# Side-chain preferences of a minibinder against a Burkholderiales response regulatory domain

Target sequence: MVCIVDDDEAIRLATADLVSSLGWDAYAFASAEEFLASACVEQTTCLISDVLMPGLSGLDLHNRLIELGCAPPTILMTAVLSAVPPAEIQAKIKANSIMALLEKPVDAAILAQYLALISGGP

Starting minibinder sequence: GPAEREERRRRAYIALLQDLTPIFEEFREKYAGMGLSGPEIAMNIAQDPEFMRRVEEAHAAFERRQ

Backbone model:
């Protein structure tokens, strides 16, 4: 199960459709808070989250999942790479805490490569 | 203004995702039925030169829209 968190409805739906087109079950959430309250948290095999969102950011979401002991493989996305704190992101990548931070528009071949690394498969 | 540029980029990105979806579907179908696991299908797609070319064309269209 791939879970998608993005506060933009049109982008959220289009991203879910793209992930589903590769054969993954995709579930989409409008906010980090909605995802955290869902039954999907412990069933998530990959999280794809926007970083900059109202309320909890994608970084806050990932930190919260670590505290809960259930942080899945995570891909963070941003429209503005320069607005994301690079030291925190680099630390998470070096610790194998997230898979990647990708700038939008995401290269579809790169996204497919990261999804291929998920052991749970479609 | 800045709000108009942001909305144009947003619409272009939505269009890109919509353009990519049928490309992903086509290439998933190409590798379907070969006894491959989901991760193996995704890996074959990611390494397929024709897939890469189709994706590059979609990204070029995105750049022209913004």
């Amino acid at each position: 199960m791939v879970c998608i968190v993005d506060d933009d409805e049109a982008i959220r739906l289009a991203t879910a459709d793209l992930v589903s087109s590769l054969g993954w079950d995709a579930y989409a959430f409008a906010s980090a808070e909605e995802f955290l309250a869902s039954a999907c948290v412990e069933q998530t095999t990959c999280l794809i989250s926007d970083v900059l969102m109202p309320g909890l950011s994608g970084l806050d979401l990932h930190n919260r999942l670590i505290e809960l002991g259930c942080a899945p493989p995570t891909i963070l996305m941003t429209a503005v790479l320069s607005a994301v704190p690079p030291a925190e992101i680099q630390a998470k990548i070096k610790a194998n805490s997230i898979m990647a931070l990708l700038e939008k528009p995401v290269d579809a071949a790169i996204l497919a490569q990261y999804l291929a690394l998920i052991s749970g498969g479609p | 203004g800045p709000a108009e540029r942001e909305e144009r980029r947003r619409r272009a990105y939505i269009a890109l995702l919509q353009d990519l979806t049928p490309i992903f579907e086509e290439f998933r179908e190409k590798y379907a039925g070969m006894g491959l696991s989901g991760p193996e299908i995704a890996m074959n797609i990611a390494q397929d030169p024709e897939f890469m070319r189709r994706v590059e064309e979609a990204h070029a269209a995105f750049e022209r829209r913004q």

The target was a response regulatory domain-containing protein from Burkholderiales, of which this sequence may be a single domain. The site comprised two helical stretches of the target, A10 to L22 and A108 to G120, together with loops bearing D8, G23, W24 and K104 to D107. Its surface was largely nonpolar, with scattered charged and polar groups.

The 66-residue binder met this site with three helices. Helix 1 ran along the target's N-terminal helix and reached the P105 loop, helix 2 faced the C-terminal helix, and helix 3 covered target P105, A108 and A109.

All structures and outcomes described here came from computational predictions of the interface, and none from measurement. Each candidate was compared with the reference, meaning the best design up to that point, which was initially the starting sequence.

## Helix 1 near target D8 and I11

The Y13K candidate was a far poorer predicted binder than the reference. Binder Y13 had lain against target I11, K104 and P105, and with lysine in its place no reliable complex could be modelled. The broad ring probably bridged the target's helix and loop in a way that a narrow, charged chain could not.

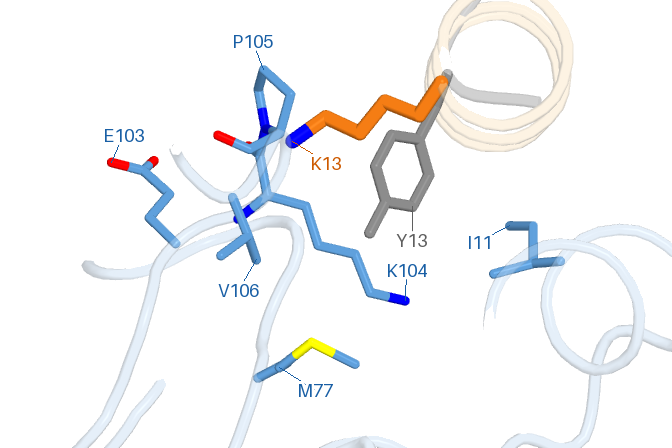
Y13K laid onto the reference pose near target I11, K104 and P105, with the old side chain in gray, the new one in orange and target residues in blue. Here and below, any dashes link polar atoms that lie close in one sampled model; only those that persist from model to model count as bonds in the text.

The edit I14F was predicted to be severely damaging. Binder I14 had rested on target A10 and I11, whereas the candidate could not be placed with confidence. Since both side chains are hydrophobic, the likely difficulty was fitting a large, rigid ring against the target helix.

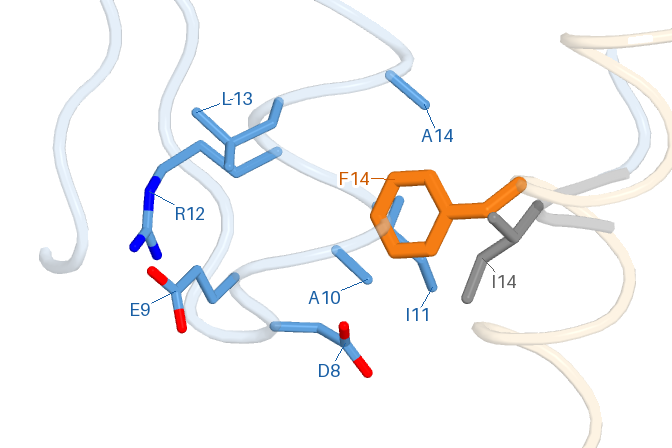
I14F laid onto the reference pose, beside target A10, I11 and A14.

R10K gave a much poorer predicted binder. Binder R10 had formed a salt bridge with target D8, which lysine preserved while also touching target I11. Elsewhere, binder F51 lost contact with target A108, and binder H59 with target P105. Charge alone thus seemed insufficient, and arginine's flat guanidinium group may have helped to orient the whole binder.

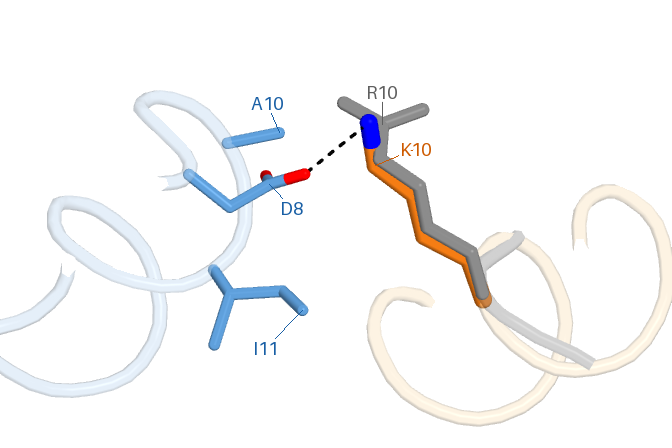
R10K with target D8, A10 and I11.

## The P105 region and the target's N-terminal helix

On helix 3, H59K was predicted to be highly damaging. Binder H59 had leaned on target P105, but the lysine candidate had no dependable bound arrangement. A long, positively charged chain may have been hard to accommodate beside the proline and the neighbouring target K104.

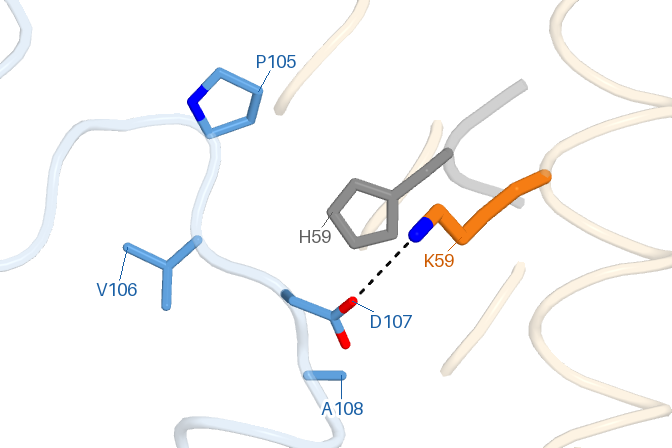
H59K beside target P105, V106 and D107.

The R28Y candidate, edited on helix 1, was a poorer predicted binder. Tyrosine met target L22 and G23 just as arginine had, yet binder M43 parted from target A116 and binder F51 from target A108. These losses suggested that accommodating the ring had shifted the other two helices.

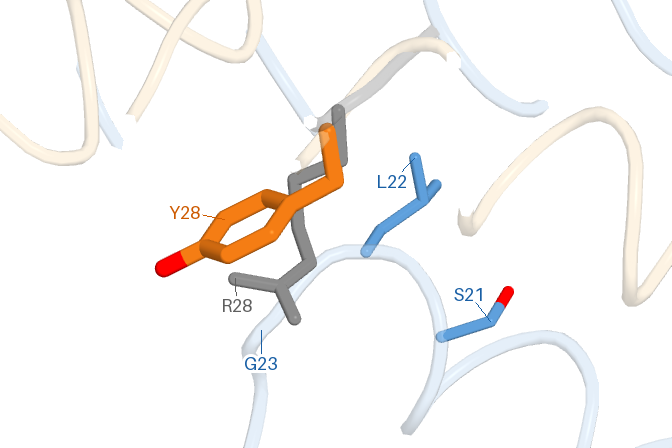
R28Y with target S21, L22 and G23.

F62A was predicted to be very damaging. Binder F62 had covered target P105, while alanine made no consistent contact with the target. Binder L16 and H59 also lost their contacts with that proline, and binder F51 its contact with target A108. Aromatic rings stack well on proline, and this one appeared to support the surrounding nonpolar cluster.

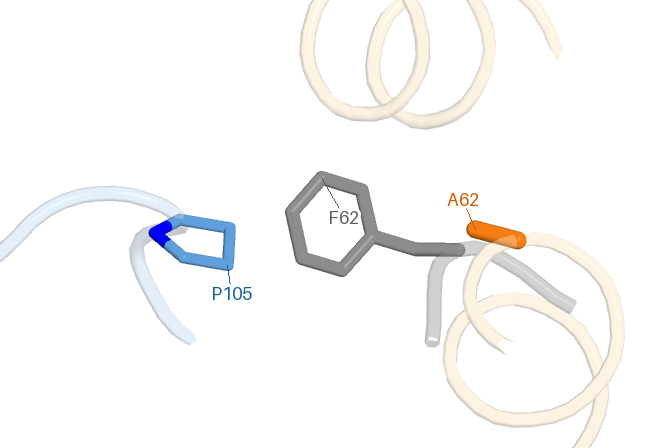
F62A opposite target P105.

With F51K, the design became a far poorer predicted binder. Binder F51 had lain over target A108 and A109, and its replacement left the binder's placement uncertain. The alanine methyl groups offered a good surface for a ring, but presumably nothing to compensate for burying a charge.

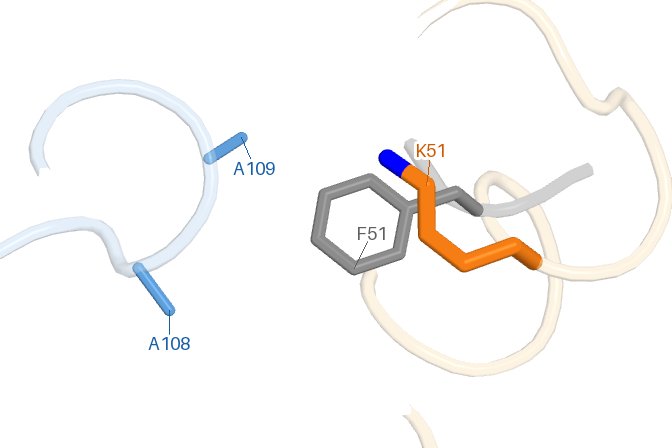
F51K with target A108 and A109.

The edit L17I was predicted to be strongly damaging. Binder L17, on helix 1, had sat against target A14, and the isoleucine candidate yielded no trustworthy complex. Because the two residues are isomers, shape was the probable cause: isoleucine branches closer to the backbone, where tightly apposed helices leave little room.

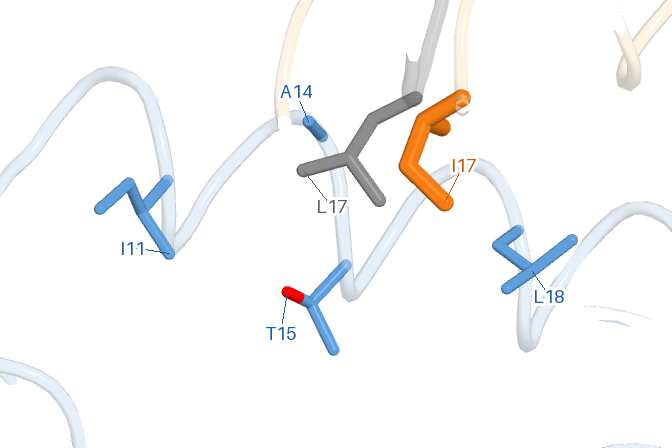
L17I among target I11, A14, T15 and L18.

R28V produced a poorer predicted binder, so the starting sequence remained the reference. Valine kept the contact with target L22 but no longer reached target G23. Reach alone could not explain both edits at this position, since tyrosine had touched both residues. Arginine's flexibility and polar tip may also have suited the end of the target helix.

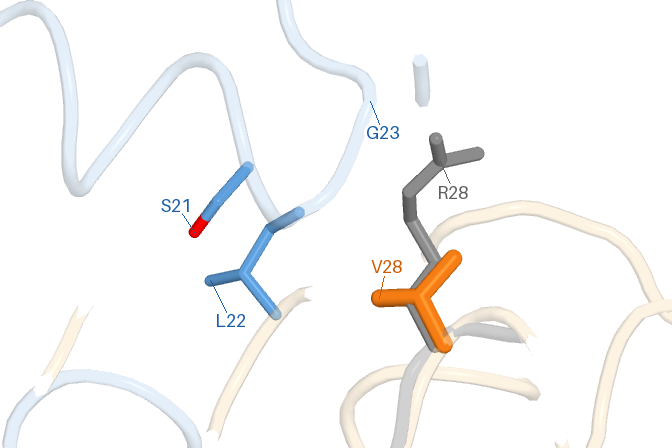
R28V beside target S21, L22 and G23.

## The surface from target L18 to W24

The T21A candidate was a better predicted binder and became the reference. Binder T21 had only grazed target A14, D17, L18 and S21. Alanine settled against target L18, and its backbone formed a hydrogen bond with target S21, although binder E25 lost contact with that serine. A smaller residue that favors helix formation plausibly let helix 1 seat more closely.

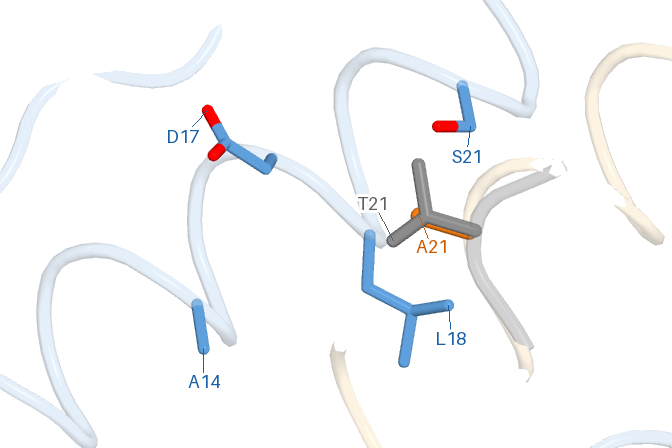
T21A with target A14, D17, L18 and S21.

Added to T21A, G38T was predicted to be advantageous and was also carried forward. Binder G38, on helix 2, had shared a main-chain hydrogen bond with P122, the last residue of the target sequence. Threonine instead lay against target G23 and W24. Packing on this loop may have provided steadier support than a bond to a potentially mobile chain end.

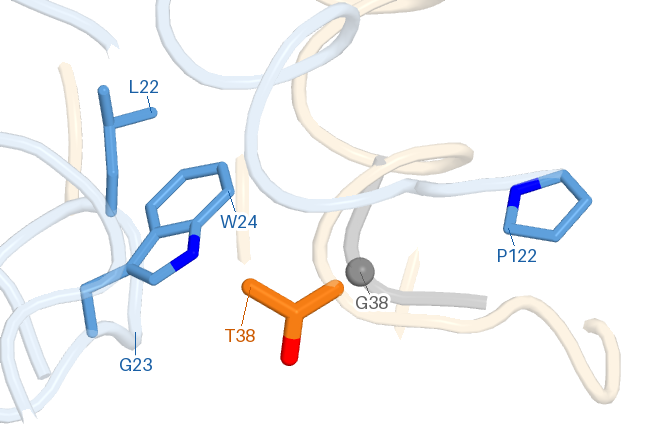
G38T near target G23, W24 and P122.

## Helix 3 beside target D107

V55Q gave a better predicted binder and joined T21A and G38T in the reference. Binder V55 had simply touched target A108. Glutamine retained that contact, extended to target D107, and formed hydrogen bonds with D107 and the backbone of A108. Its amide seemed well matched to the polar groups exposed where the target helix begins. Elsewhere, binder F24, E25 and M43 gained contacts with target A112, S21 and Q113, respectively, while binder A42 drew away from target A116.

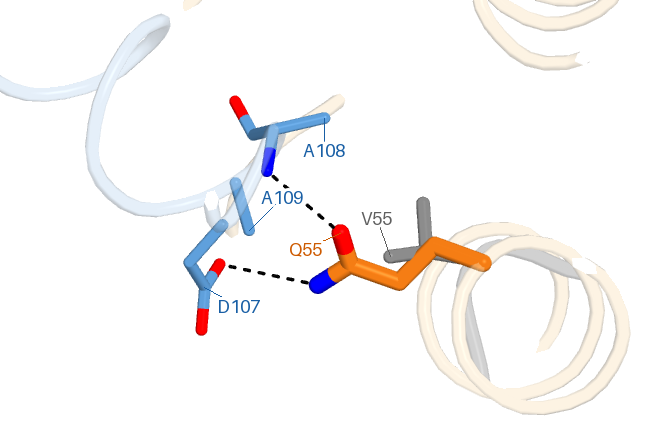
V55Q with target D107, A108 and A109.

H59N was predicted to be tolerated, with essentially no change, and was not retained. In this reference, binder H59 touched target P105 and hydrogen-bonded to the backbone of target V106. Asparagine made no persistent contact, and binder L16 and M52 lost hold of target P105 and A109, respectively. The histidine's contacts therefore appeared dispensable here. The H59K result may instead have reflected the introduced lysine, although that edit was made in a different reference.

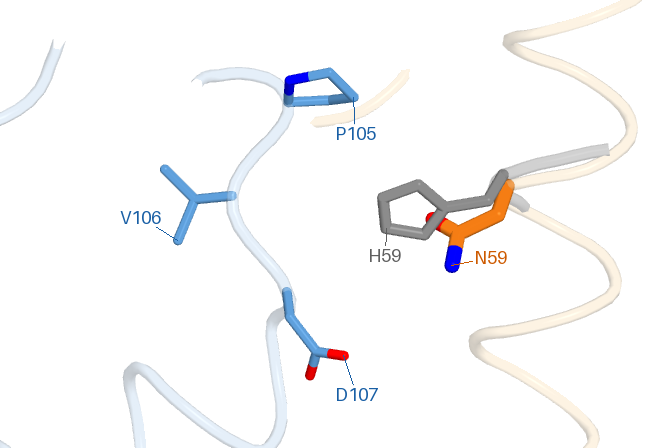
H59N beside target P105, V106 and D107.

## The two target helices and the P105 loop

The A21L candidate was a poorer predicted binder, and alanine was kept. Leucine touched target D17 as well as L18, but the backbone hydrogen bond to target S21 disappeared. Binder L17 gained contacts with target I11 and L18, and binder A42 with target A112. Against this, binder F24 and E25 left target S21, and binder R28 left target G23. With threonine and leucine each ranking below alanine, this position appeared to have room for only a small side chain.

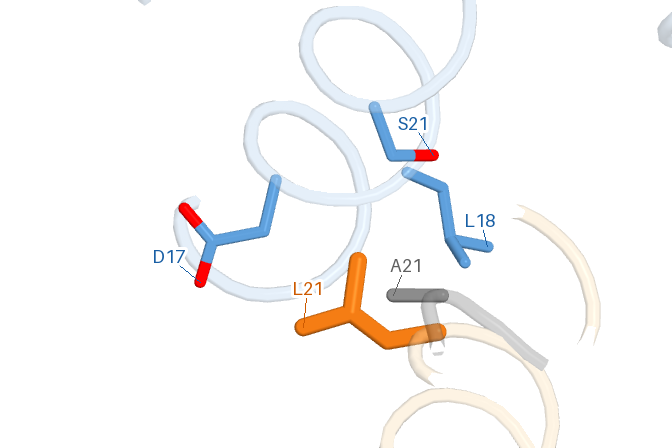
A21L with target D17, L18 and S21.

On helix 2, M43N was predicted to be neutral, leaving the reference unchanged. Binder M43 had spanned target Q113, A116 and L117, whereas asparagine merely brushed Q113 and A116. Binder E25 also lost contact with target S21. The reduced packing did not account for the unchanged outcome.

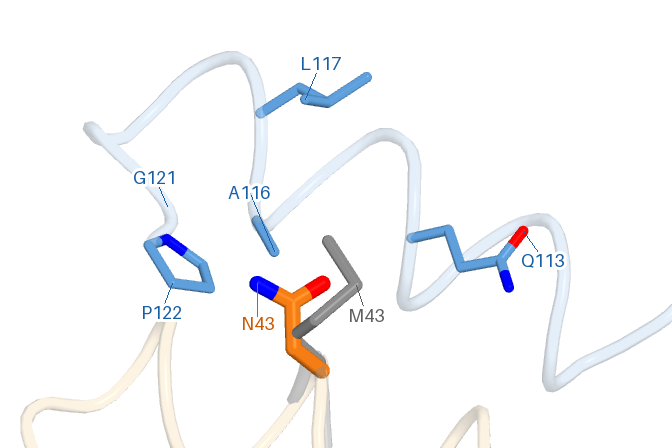
M43N near target Q113, A116 and L117.

The edit H59M was predicted to be tolerated, but brought no clear gain and was not adopted. Methionine maintained the contact with target P105 without the hydrogen bond to target V106, and binder L16 again separated from the proline. As with asparagine, the result suggested that this hydrogen bond contributed little.

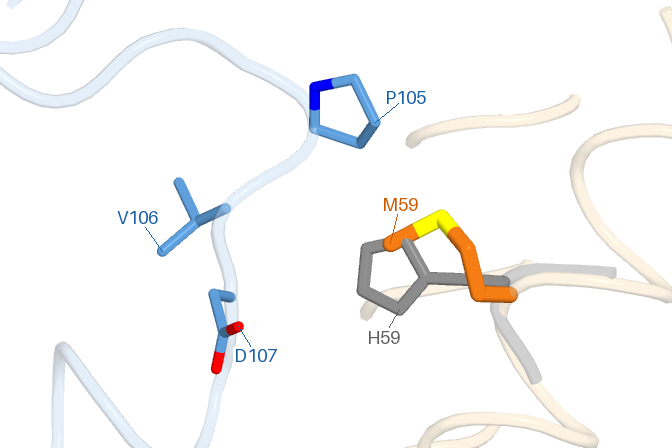
H59M with target P105, V106 and D107.

## The interface as a whole

The best design combined T21A, G38T and V55Q, and was a far better predicted binder than the starting sequence. Its interface was modelled with confidence.

Final minibinder sequence: GPAEREERRRRAYIALLQDLAPIFEEFREKYAGMGLSTPEIAMNIAQDPEFMRRQEEAHAAFERRQ

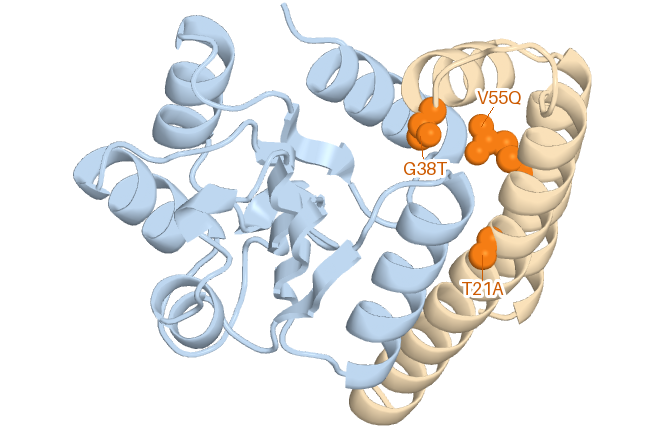
The whole final complex, with the target in pale blue, the binder in pale orange and the side chains that differ from the start as orange spheres.

The predictions favored a closely fitted nonpolar core. It comprised aromatic binder residues Y13 and F62 around target P105, binder F51 over target A108 and A109, and the aliphatic binder residues I14 and L17 along the target's N-terminal helix. They also favored a small alanine at binder position 21 against target L18, and threonine at position 38 beside target G23 and W24.

The preferred polar partners were binder R10 at target D8, binder R28 near target L22 and G23, and binder Q55 at target D107 and the A108 backbone. In the final model, R28 also hydrogen-bonded to the backbone of target S21. Binder positions 43 and 59 were more permissive, both accepting asparagine and the latter also methionine.

The predictions disfavored lysine at binder positions 13, 51 and 59, removal of the ring at 62, added bulk at 14 or 21, and tyrosine or valine at 28. Even the conservative edits R10K and L17I were predicted to be severely damaging, which suggested that this target required the appropriate side-chain shape as well as the appropriate charge or hydrophobicity.